# Designing an antibody Fv against 3-hydroxyacyl-ACP dehydratase

Target, 3-hydroxyacyl-ACP dehydratase from Bacteroidota: MKKLFTIESVTATEPGNFRATARLNTTHEVFQGHFPEVPILPGVCSLYLIRICTETILGKKLQYVAVGTCKFSSVVEPLREETLLMNAKTEVQEETNEIKVSAELQYGTHPVLKMQALMKEVGI

Starting Fv, numbered sequentially along each chain: VH: EVQLQQSGPELVKPGASVKMSCKASGYTSTDSYTHWNKQSHGKSLEWIGYILLNSTYNGYNHKFKGKATLTVDKSSSTAYMDVRTLTSEDSAVYYCGRSNFRNNTYWGQGTTLTVSS VL: DVLMTQTPLSLPVSLGDQASISCRSSQTEDEFVDNDYLEWYLQKPGQSPKLLIYKVSNRESGVPDRFSGSGSGTDFTLKISRVEAEDLGVYYCFQNLYGRQTFGGGTKLEIK

Here is the predicted structure of the unmutated complex.
Amino acid sequence: MKKLFTIESVTATEPGNFRATARLNTTHEVFQGHFPEVPILPGVCSLYLIRICTETILGKKLQYVAVGTCKFSSVVEPLREETLLMNAKTEVQEETNEIKVSAELQYGTHPVLKMQALMKEVGI
Amino acid sequence: EVQLQQSGPELVKPGASVKMSCKASGYTSTDSYTHWNKQSHGKSLEWIGYILLNSTYNGYNHKFKGKATLTVDKSSSTAYMDVRTLTSEDSAVYYCGRSNFRNNTYWGQGTTLTVSS
Amino acid sequence: DVLMTQTPLSLPVSLGDQASISCRSSQTEDEFVDNDYLEWYLQKPGQSPKLLIYKVSNRESGVPDRFSGSGSGTDFTLKISRVEAEDLGVYYCFQNLYGRQTFGGGTKLEIK
Repeated sequence: MKKLFTIESVTATEPGNFRATARLNTTHEVFQGHFPEVPILPGVCSLYLIRICTETILGKKLQYVAVGTCKFSSVVEPLREETLLMNAKTEVQEETNEIKVSAELQYGTHPVLKMQALMKEVGI
Repeated sequence: EVQLQQSGPELVKPGASVKMSCKASGYTSTDSYTHWNKQSHGKSLEWIGYILLNSTYNGYNHKFKGKATLTVDKSSSTAYMDVRTLTSEDSAVYYCGRSNFRNNTYWGQGTTLTVSS
Repeated sequence: DVLMTQTPLSLPVSLGDQASISCRSSQTEDEFVDNDYLEWYLQKPGQSPKLLIYKVSNRESGVPDRFSGSGSGTDFTLKISRVEAEDLGVYYCFQNLYGRQTFGGGTKLEIK
């Protein structure tokens, strides 16, 4: 069975900034449990995708330390085949070496999510 | 067409340091990953690390932290690798590679390092 | 960390034979993301490695169609349908996971 996301690209746009695109598997089993009558992408899956794309651009394995703000503009309806588009900014926090991430996610032309979070490198 | 020109072979004594270069030509890139790989005689390639031309992002294989240092000179499109505290185990061919997003699509010709007492 | 295991280590063939090379990654599959960056390289004596296959099954420009890649998850295969003399050398699988690059141990394709 295919995974929930297929990352198609992760591209640095400016120092510290990146854009990513992903395809959503609209038949993934997560949509059977969330929610059968109105399938929507769980917010935790969006956070997972943001982490993986950030890991990809930075070349580091990361974990969330904290999620500051997370504002949902609309839901992702999986019955429509659209591209997930991510625009993100990363900043290394000099005191802690934690990475501040500000990310925006769209599904097709629809804004889905804006968030700010802190991540740290796993195992060092 | 992108070409990577690496510095020439080095013969050095144990305990010394060496600095190798990898110059890109035929391509002007905003962001391009330069990866470095070590190939000991008769063995597979071992990834050392990467650095972006802008030097904002870099990453190292843990085995090479403190051993290798990667730098870039954006104005000359040249990446550098400094290998310190040389031992005979550092004798190898060292390759630079340049790719869009984490792939080694273009390779330099290799720099042969021989560490001999 | 990630270990890429190639089999066989040496593959003696006659010209015109089919050859098959296997690569297994020790990395478990990601639960939600399909981001397989499995590549195959050929290195001839005295030369740098040359990209043959990227993203599991896509041939690099100029690579003959007798080369094909397949697989998913942790198990991948490179096939050569009719081996020619120019195909001899050492084949490496390669994976980029979490920004870390790992090469397999190599498979030497040589005349029987």

Nothing here is measured: every structure and every effect on binding is a computed prediction.

## VL Val32, Ala33 and Leu37

With valine in place of VL Phe32, alanine in place of Val33 and leucine in place of Tyr37, the binder is predicted to underperform the starting design, our first incumbent. VL Phe32 rests against target Leu4 and Tyr48, and VL Val33 against target Phe5, Ile7, Tyr48 and Ile52. Smaller side chains may underfill this hydrophobic patch, though the variant cannot be placed reliably.

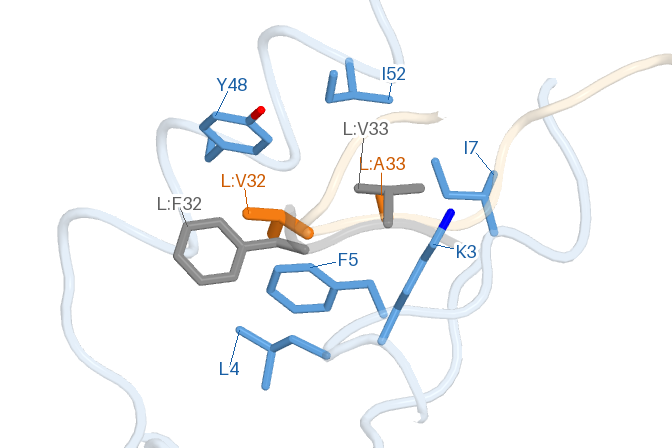
VL Val32 and Ala33 near target Leu4, Phe5 and Tyr48, with old side chains gray, new ones orange and target residues blue. Only one of the repeated predictions is pictured each time, with dashes for its possible hydrogen bonds; some don't hold up in repeat predictions, and the text doesn't count them.

## VH Met101, VL Pro33 and Leu34

Predicted engagement likely fades with methionine in place of VH Phe101, proline in place of VL Val33 and leucine in place of VL Asp34. The incumbent's Phe101 covers target Val10 and Thr56, while its Asp34 pairs backbones with target Phe5. The new pose is uncertain, but proline could distort that pairing.

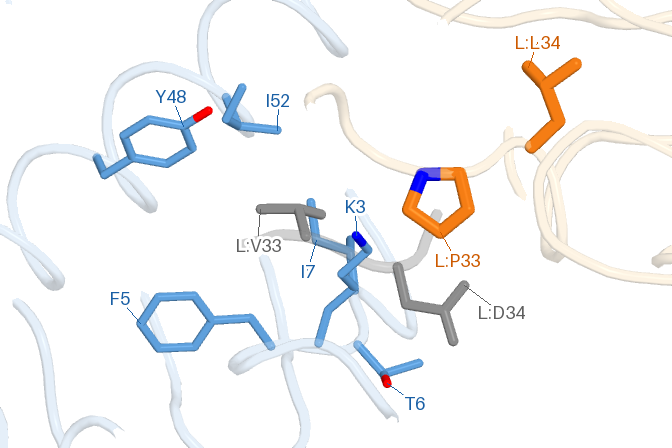
VL Pro33 and Leu34, overlaid on the incumbent's pose, near target Lys3 and Phe5.

## VH Asp102 and VL Gly37

I'd call aspartate in place of VH Arg102, with glycine in place of VL Tyr37, a predicted loser for binding. The original residues only graze target Thr56 and Ile7, respectively, and no dependable pose emerges, so contacts leave the loss unexplained.

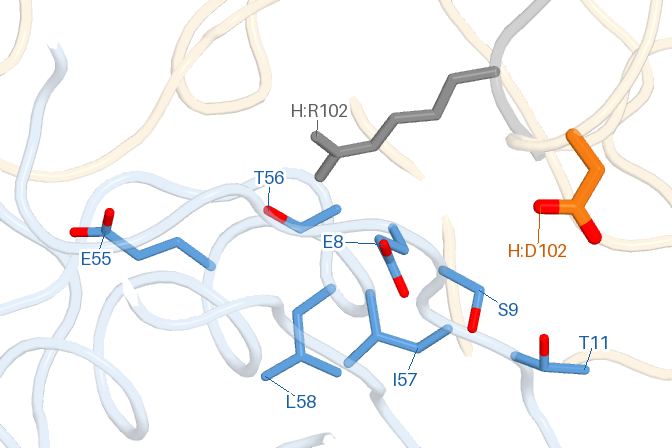
VH Asp102, overlaid on the incumbent's pose, near target Glu8 and Thr56.

## VH Val31, VL Ile33 and Lys98

With valine in place of VH Asp31, isoleucine in place of VL Val33 and lysine in place of VL Tyr98, the modelled binder underperforms the incumbent. VL Tyr98 originally lies against target Glu55. The new contacts are unresolved; isoleucine might crowd valine's hydrophobic site, but any change could be responsible.

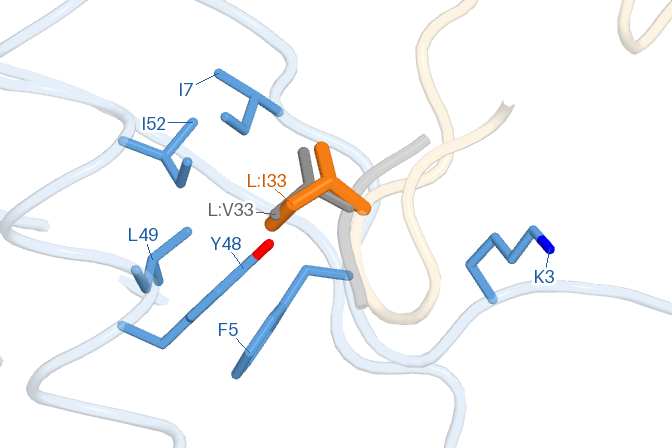
VL Ile33 near target Phe5, Ile7 and Ile52.

## VH Ser31 and VL Phe98

Computed engagement likely remains steady with serine in place of VH Asp31 and phenylalanine in place of VL Tyr98. The new ring still meets target Glu55 and adds Lys61, while VH Phe101 loses target Val10. These shifts may cancel, and neither change is kept.

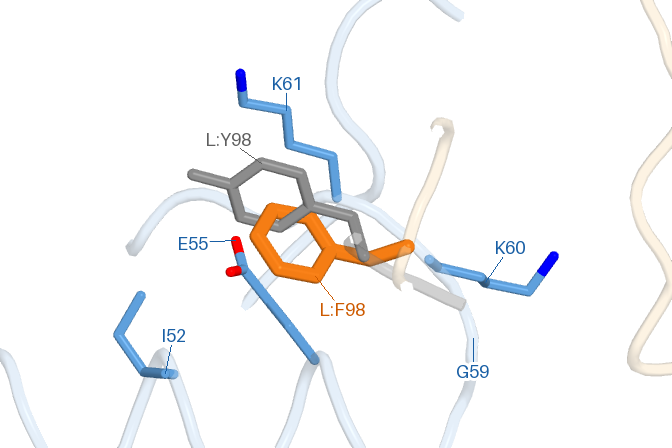
VL Phe98 near target Glu55 and Lys61.

## VH Phe57 and VL Leu99

Phenylalanine in place of VH Tyr57, with leucine in place of VL Gly99, is a predicted loser. The tyrosine hydrogen-bonds to target Thr90 and the Gly16 backbone. Losing its hydroxyl may matter, as may leucine's bulk, but there is no trustworthy pose to inspect.

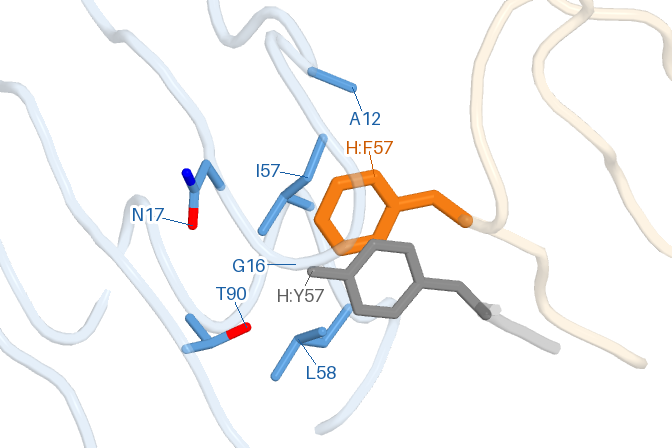
VH Phe57 near target Gly16, Leu58 and Thr90.

## VH Met50, Gln102 and VL Leu32

With methionine in place of VH Tyr50, glutamine in place of VH Arg102 and leucine in place of VL Phe32, the binder is expected to trail the incumbent. Its placement is unclear. Methionine cannot reproduce VH Tyr50's hydrogen bond to the target Leu58 backbone, a possible cause.

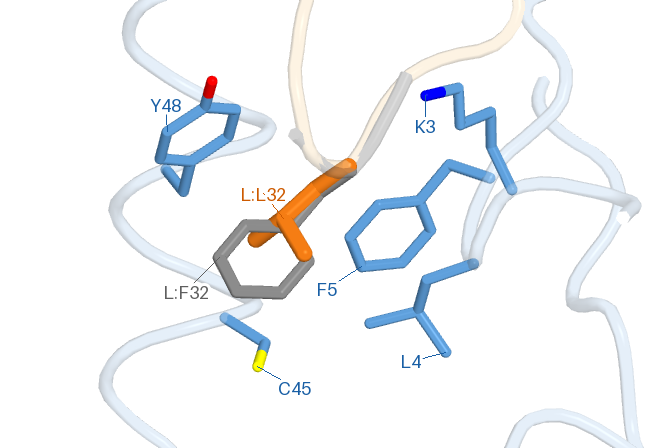
VL Leu32 near target Leu4 and Tyr48.

## VL Ala33, Thr34 and Asn37

Modelled engagement likely fades with alanine in place of VL Val33, threonine in place of Asp34 and asparagine in place of Tyr37. No convincing pose results. Alanine again offers less surface to target Phe5, Ile7 and Ile52, although its effect is not isolated.

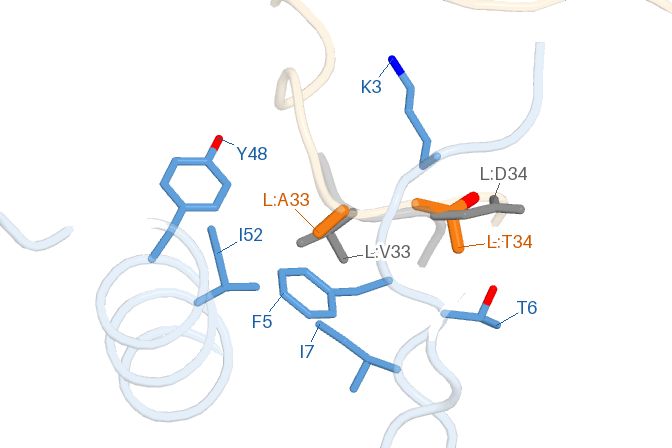
VL Ala33 and Thr34 near target Lys3, Phe5 and Ile7.

## VH Ala55 and Asn102

I'd call alanine in place of VH Ser55, with asparagine in place of Arg102, a predicted winner, and both carry forward. Where arginine brushes target Thr56, asparagine hydrogen-bonds to the target Glu8 backbone. VL Asp34 also gains contact with target Thr6. VH position 55 makes no lasting contact either way, so the amide seems the likelier contributor.

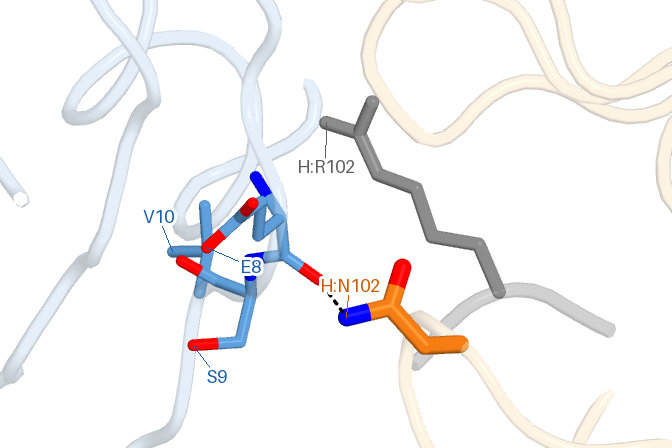
VH Asn102 near target Glu8 and Ser9, with the previous binder overlaid on the new pose.

## VL Tyr33 and Tyr34

With tyrosine in place of both VL Val33 and Asp34, the binder is predicted to fall far below the incumbent. The originals sit close against the target, with Asp34 bonded backbone to backbone with target Phe5. Two large rings may not fit there, though their positions are unresolved.

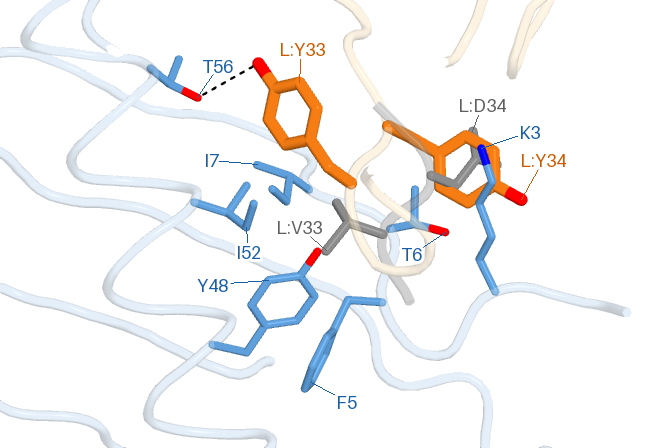
VL Tyr33 and Tyr34 near target Phe5, Thr6 and Ile52.

## VH Trp33 and Ile52

Predicted engagement likely intensifies with tryptophan in place of VH Tyr33 and isoleucine in place of Leu52. The larger ring keeps target Ile57 and adds Thr56. Isoleucine settles against target Ala12 and Ile57, where leucine only skims Ala12. Elsewhere, VH Tyr57 reaches target Phe18 and VH Phe101 reaches target Ile7, suggesting a snugger hydrophobic fit. This variant becomes the incumbent.

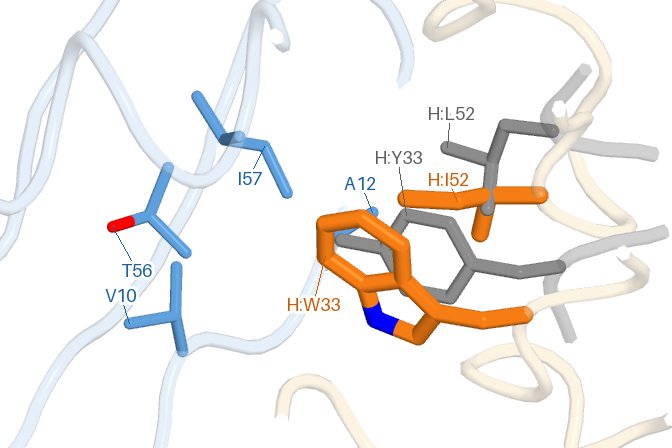
VH Trp33 and Ile52 near target Ala12, Thr56 and Ile57.

## VH Gly54, Gly55 and VL Pro31

Glycine in place of both VH Asn54 and Ala55, with proline in place of VL Glu31, is a computed winner and is retained. Direct contacts remain marginal, but VL Arg100 gains a hydrogen bond to the target Gly59 backbone. Glycines may ease a turn while proline steadies its own loop.

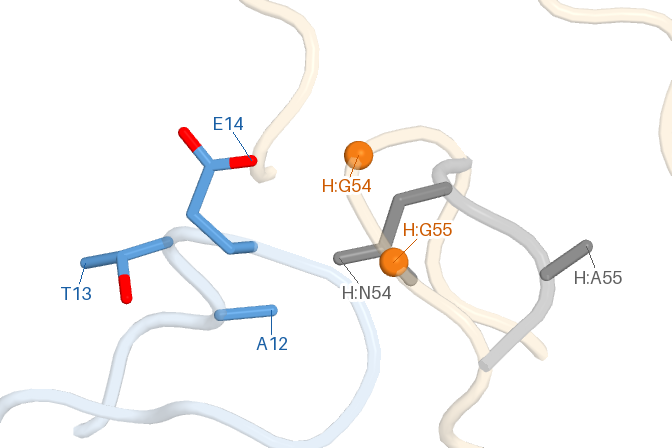
VH Gly54 and Gly55 near target Ala12, Thr13 and Glu14.

## VH Ser58 and VL Ser32

With serine in place of both VH Asn58 and VL Phe32, the modelled binder greatly underperforms the incumbent and lacks a reliable pose. The asparagine hardly reaches target Leu58, so suspicion falls on VL position 32, where small, polar serine would poorly cover target Leu4 and Tyr48.

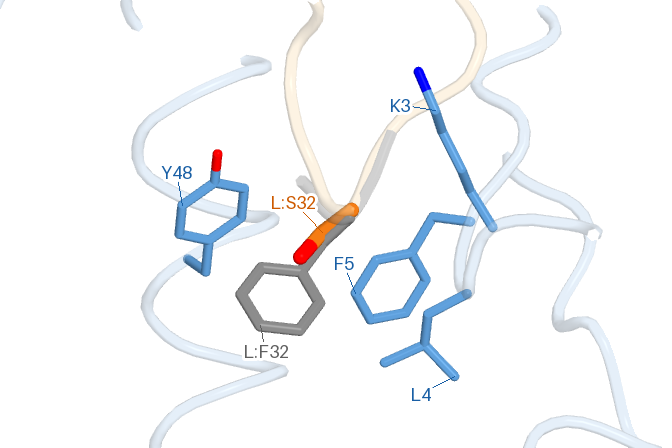
VL Ser32 near target Leu4 and Tyr48.

## VH Asp56 and Phe59

Predicted engagement likely holds steady with aspartate in place of VH Thr56 and phenylalanine in place of VH Gly59. Aspartate keeps contact with target Pro15 and adds a hydrogen bond to the Gly16 backbone; phenylalanine newly meets target Gly59. The cost of dehydrating aspartate may offset these additions. The incumbent stays.

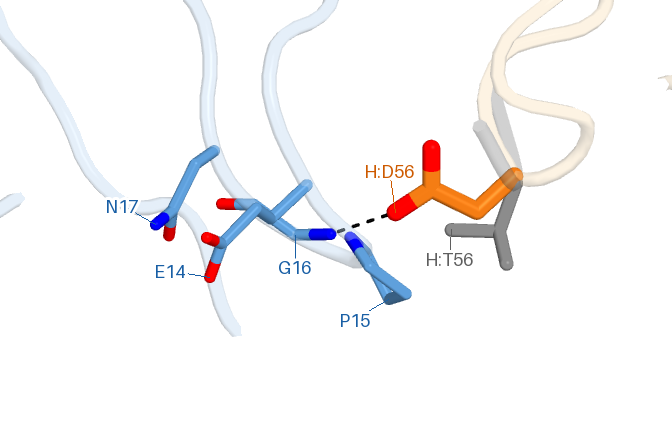
VH Asp56 near target Pro15 and Gly16.

## VL Leu32 and Arg98

I'd call leucine in place of VL Phe32, with arginine in place of Tyr98, a predicted winner, and both are kept. Leucine preserves the backbone pairing and still covers target Leu4 and Tyr48, suggesting that its earlier setback comes from the accompanying changes. Arginine retains tyrosine's contact with target Ile52, adds Thr56 and forms a salt bridge with Glu55, plausibly explaining the gain.

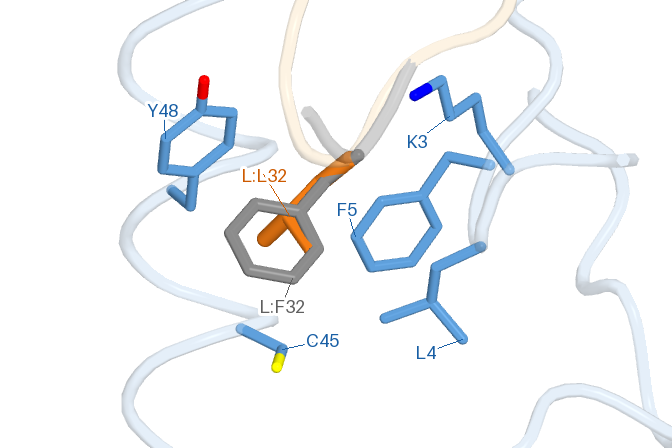
VL Leu32 near target Leu4, Phe5 and Tyr48.

## VL Asp35 and Tyr38

With aspartate in place of VL Asn35 and tyrosine in place of Leu38, the binder is predicted to outperform the incumbent, and replaces it. Neither position consistently touches the target before or after, so contacts do not explain the improvement.

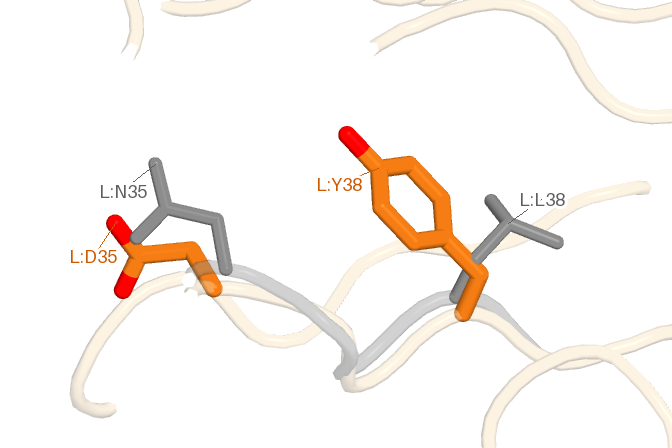
VL Asp35 and Tyr38, with no target residue close enough to draw.

## VH Ser31, Glu105 and VL Asp96

Computed engagement likely stays level with serine in place of VH Asp31, glutamate in place of VH Thr105 and aspartate in place of VL Asn96. Only Asp31's glancing contact with target Thr11 and Ala12 disappears; the other positions stay off the interface. None is adopted.

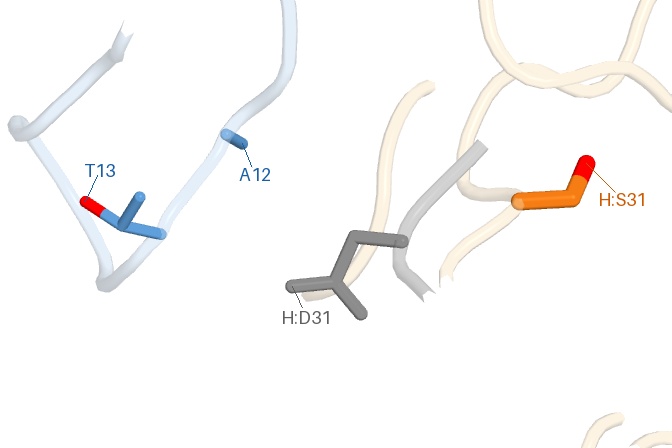
VH Ser31 near target Ala12 and Thr13.

## What the predictions favor

The best design carries VH Trp33, Ile52, Gly54, Gly55 and Asn102, with VL Pro31, Leu32, Asp35, Tyr38 and Arg98. It is predicted to bind far better than the start, through a confidently modelled interface.

Its sequence: VH: EVQLQQSGPELVKPGASVKMSCKASGYTSTDSWTHWNKQSHGKSLEWIGYIILGGTYNGYNHKFKGKATLTVDKSSSTAYMDVRTLTSEDSAVYYCGRSNFNNNTYWGQGTTLTVSS VL: DVLMTQTPLSLPVSLGDQASISCRSSQTEDPLVDDDYYEWYLQKPGQSPKLLIYKVSNRESGVPDRFSGSGSGTDFTLKISRVEAEDLGVYYCFQNLRGRQTFGGGTKLEIK

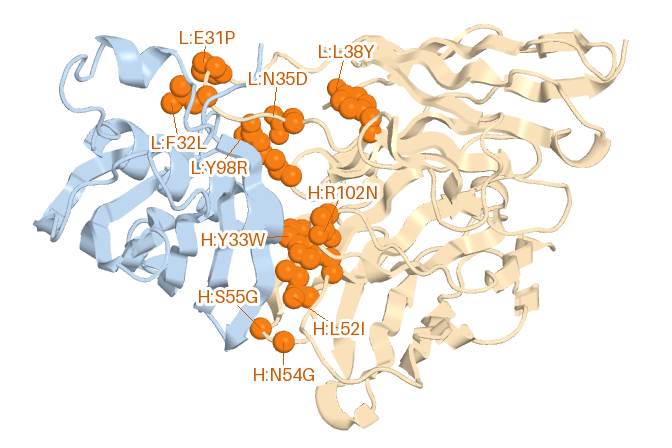
The final complex, with the target pale blue, the binder pale orange and changed side chains as orange spheres.

In VL, the predictions favor a loop whose positions 32 and 34 pair backbones with target Leu4 and Phe5. Position 32 suits a substantial hydrophobic side chain, leucine or phenylalanine, followed by compact Val33 and polar Asp34. VL Asp30 and Tyr37 supply hydrogen bonds to target Tyr48 and the Ile7 backbone. The long VL Arg98 lies against target Ile52 and Thr56, although its salt bridge is absent from the final model.

In VH, they favor hydrophobic Trp33, Ile52 and Phe101 around target Thr56 and Ile57, plus hydrogen-bonding tyrosines at 50 and 57.

They disfavor serine at VL 32 and paired bulky rings at VL 33 and 34 most strongly, and every variant replacing VL Val33 or Tyr37, or VH Tyr50 or Tyr57, fares worse. Because all changes come in groups, each single-position preference remains an inference.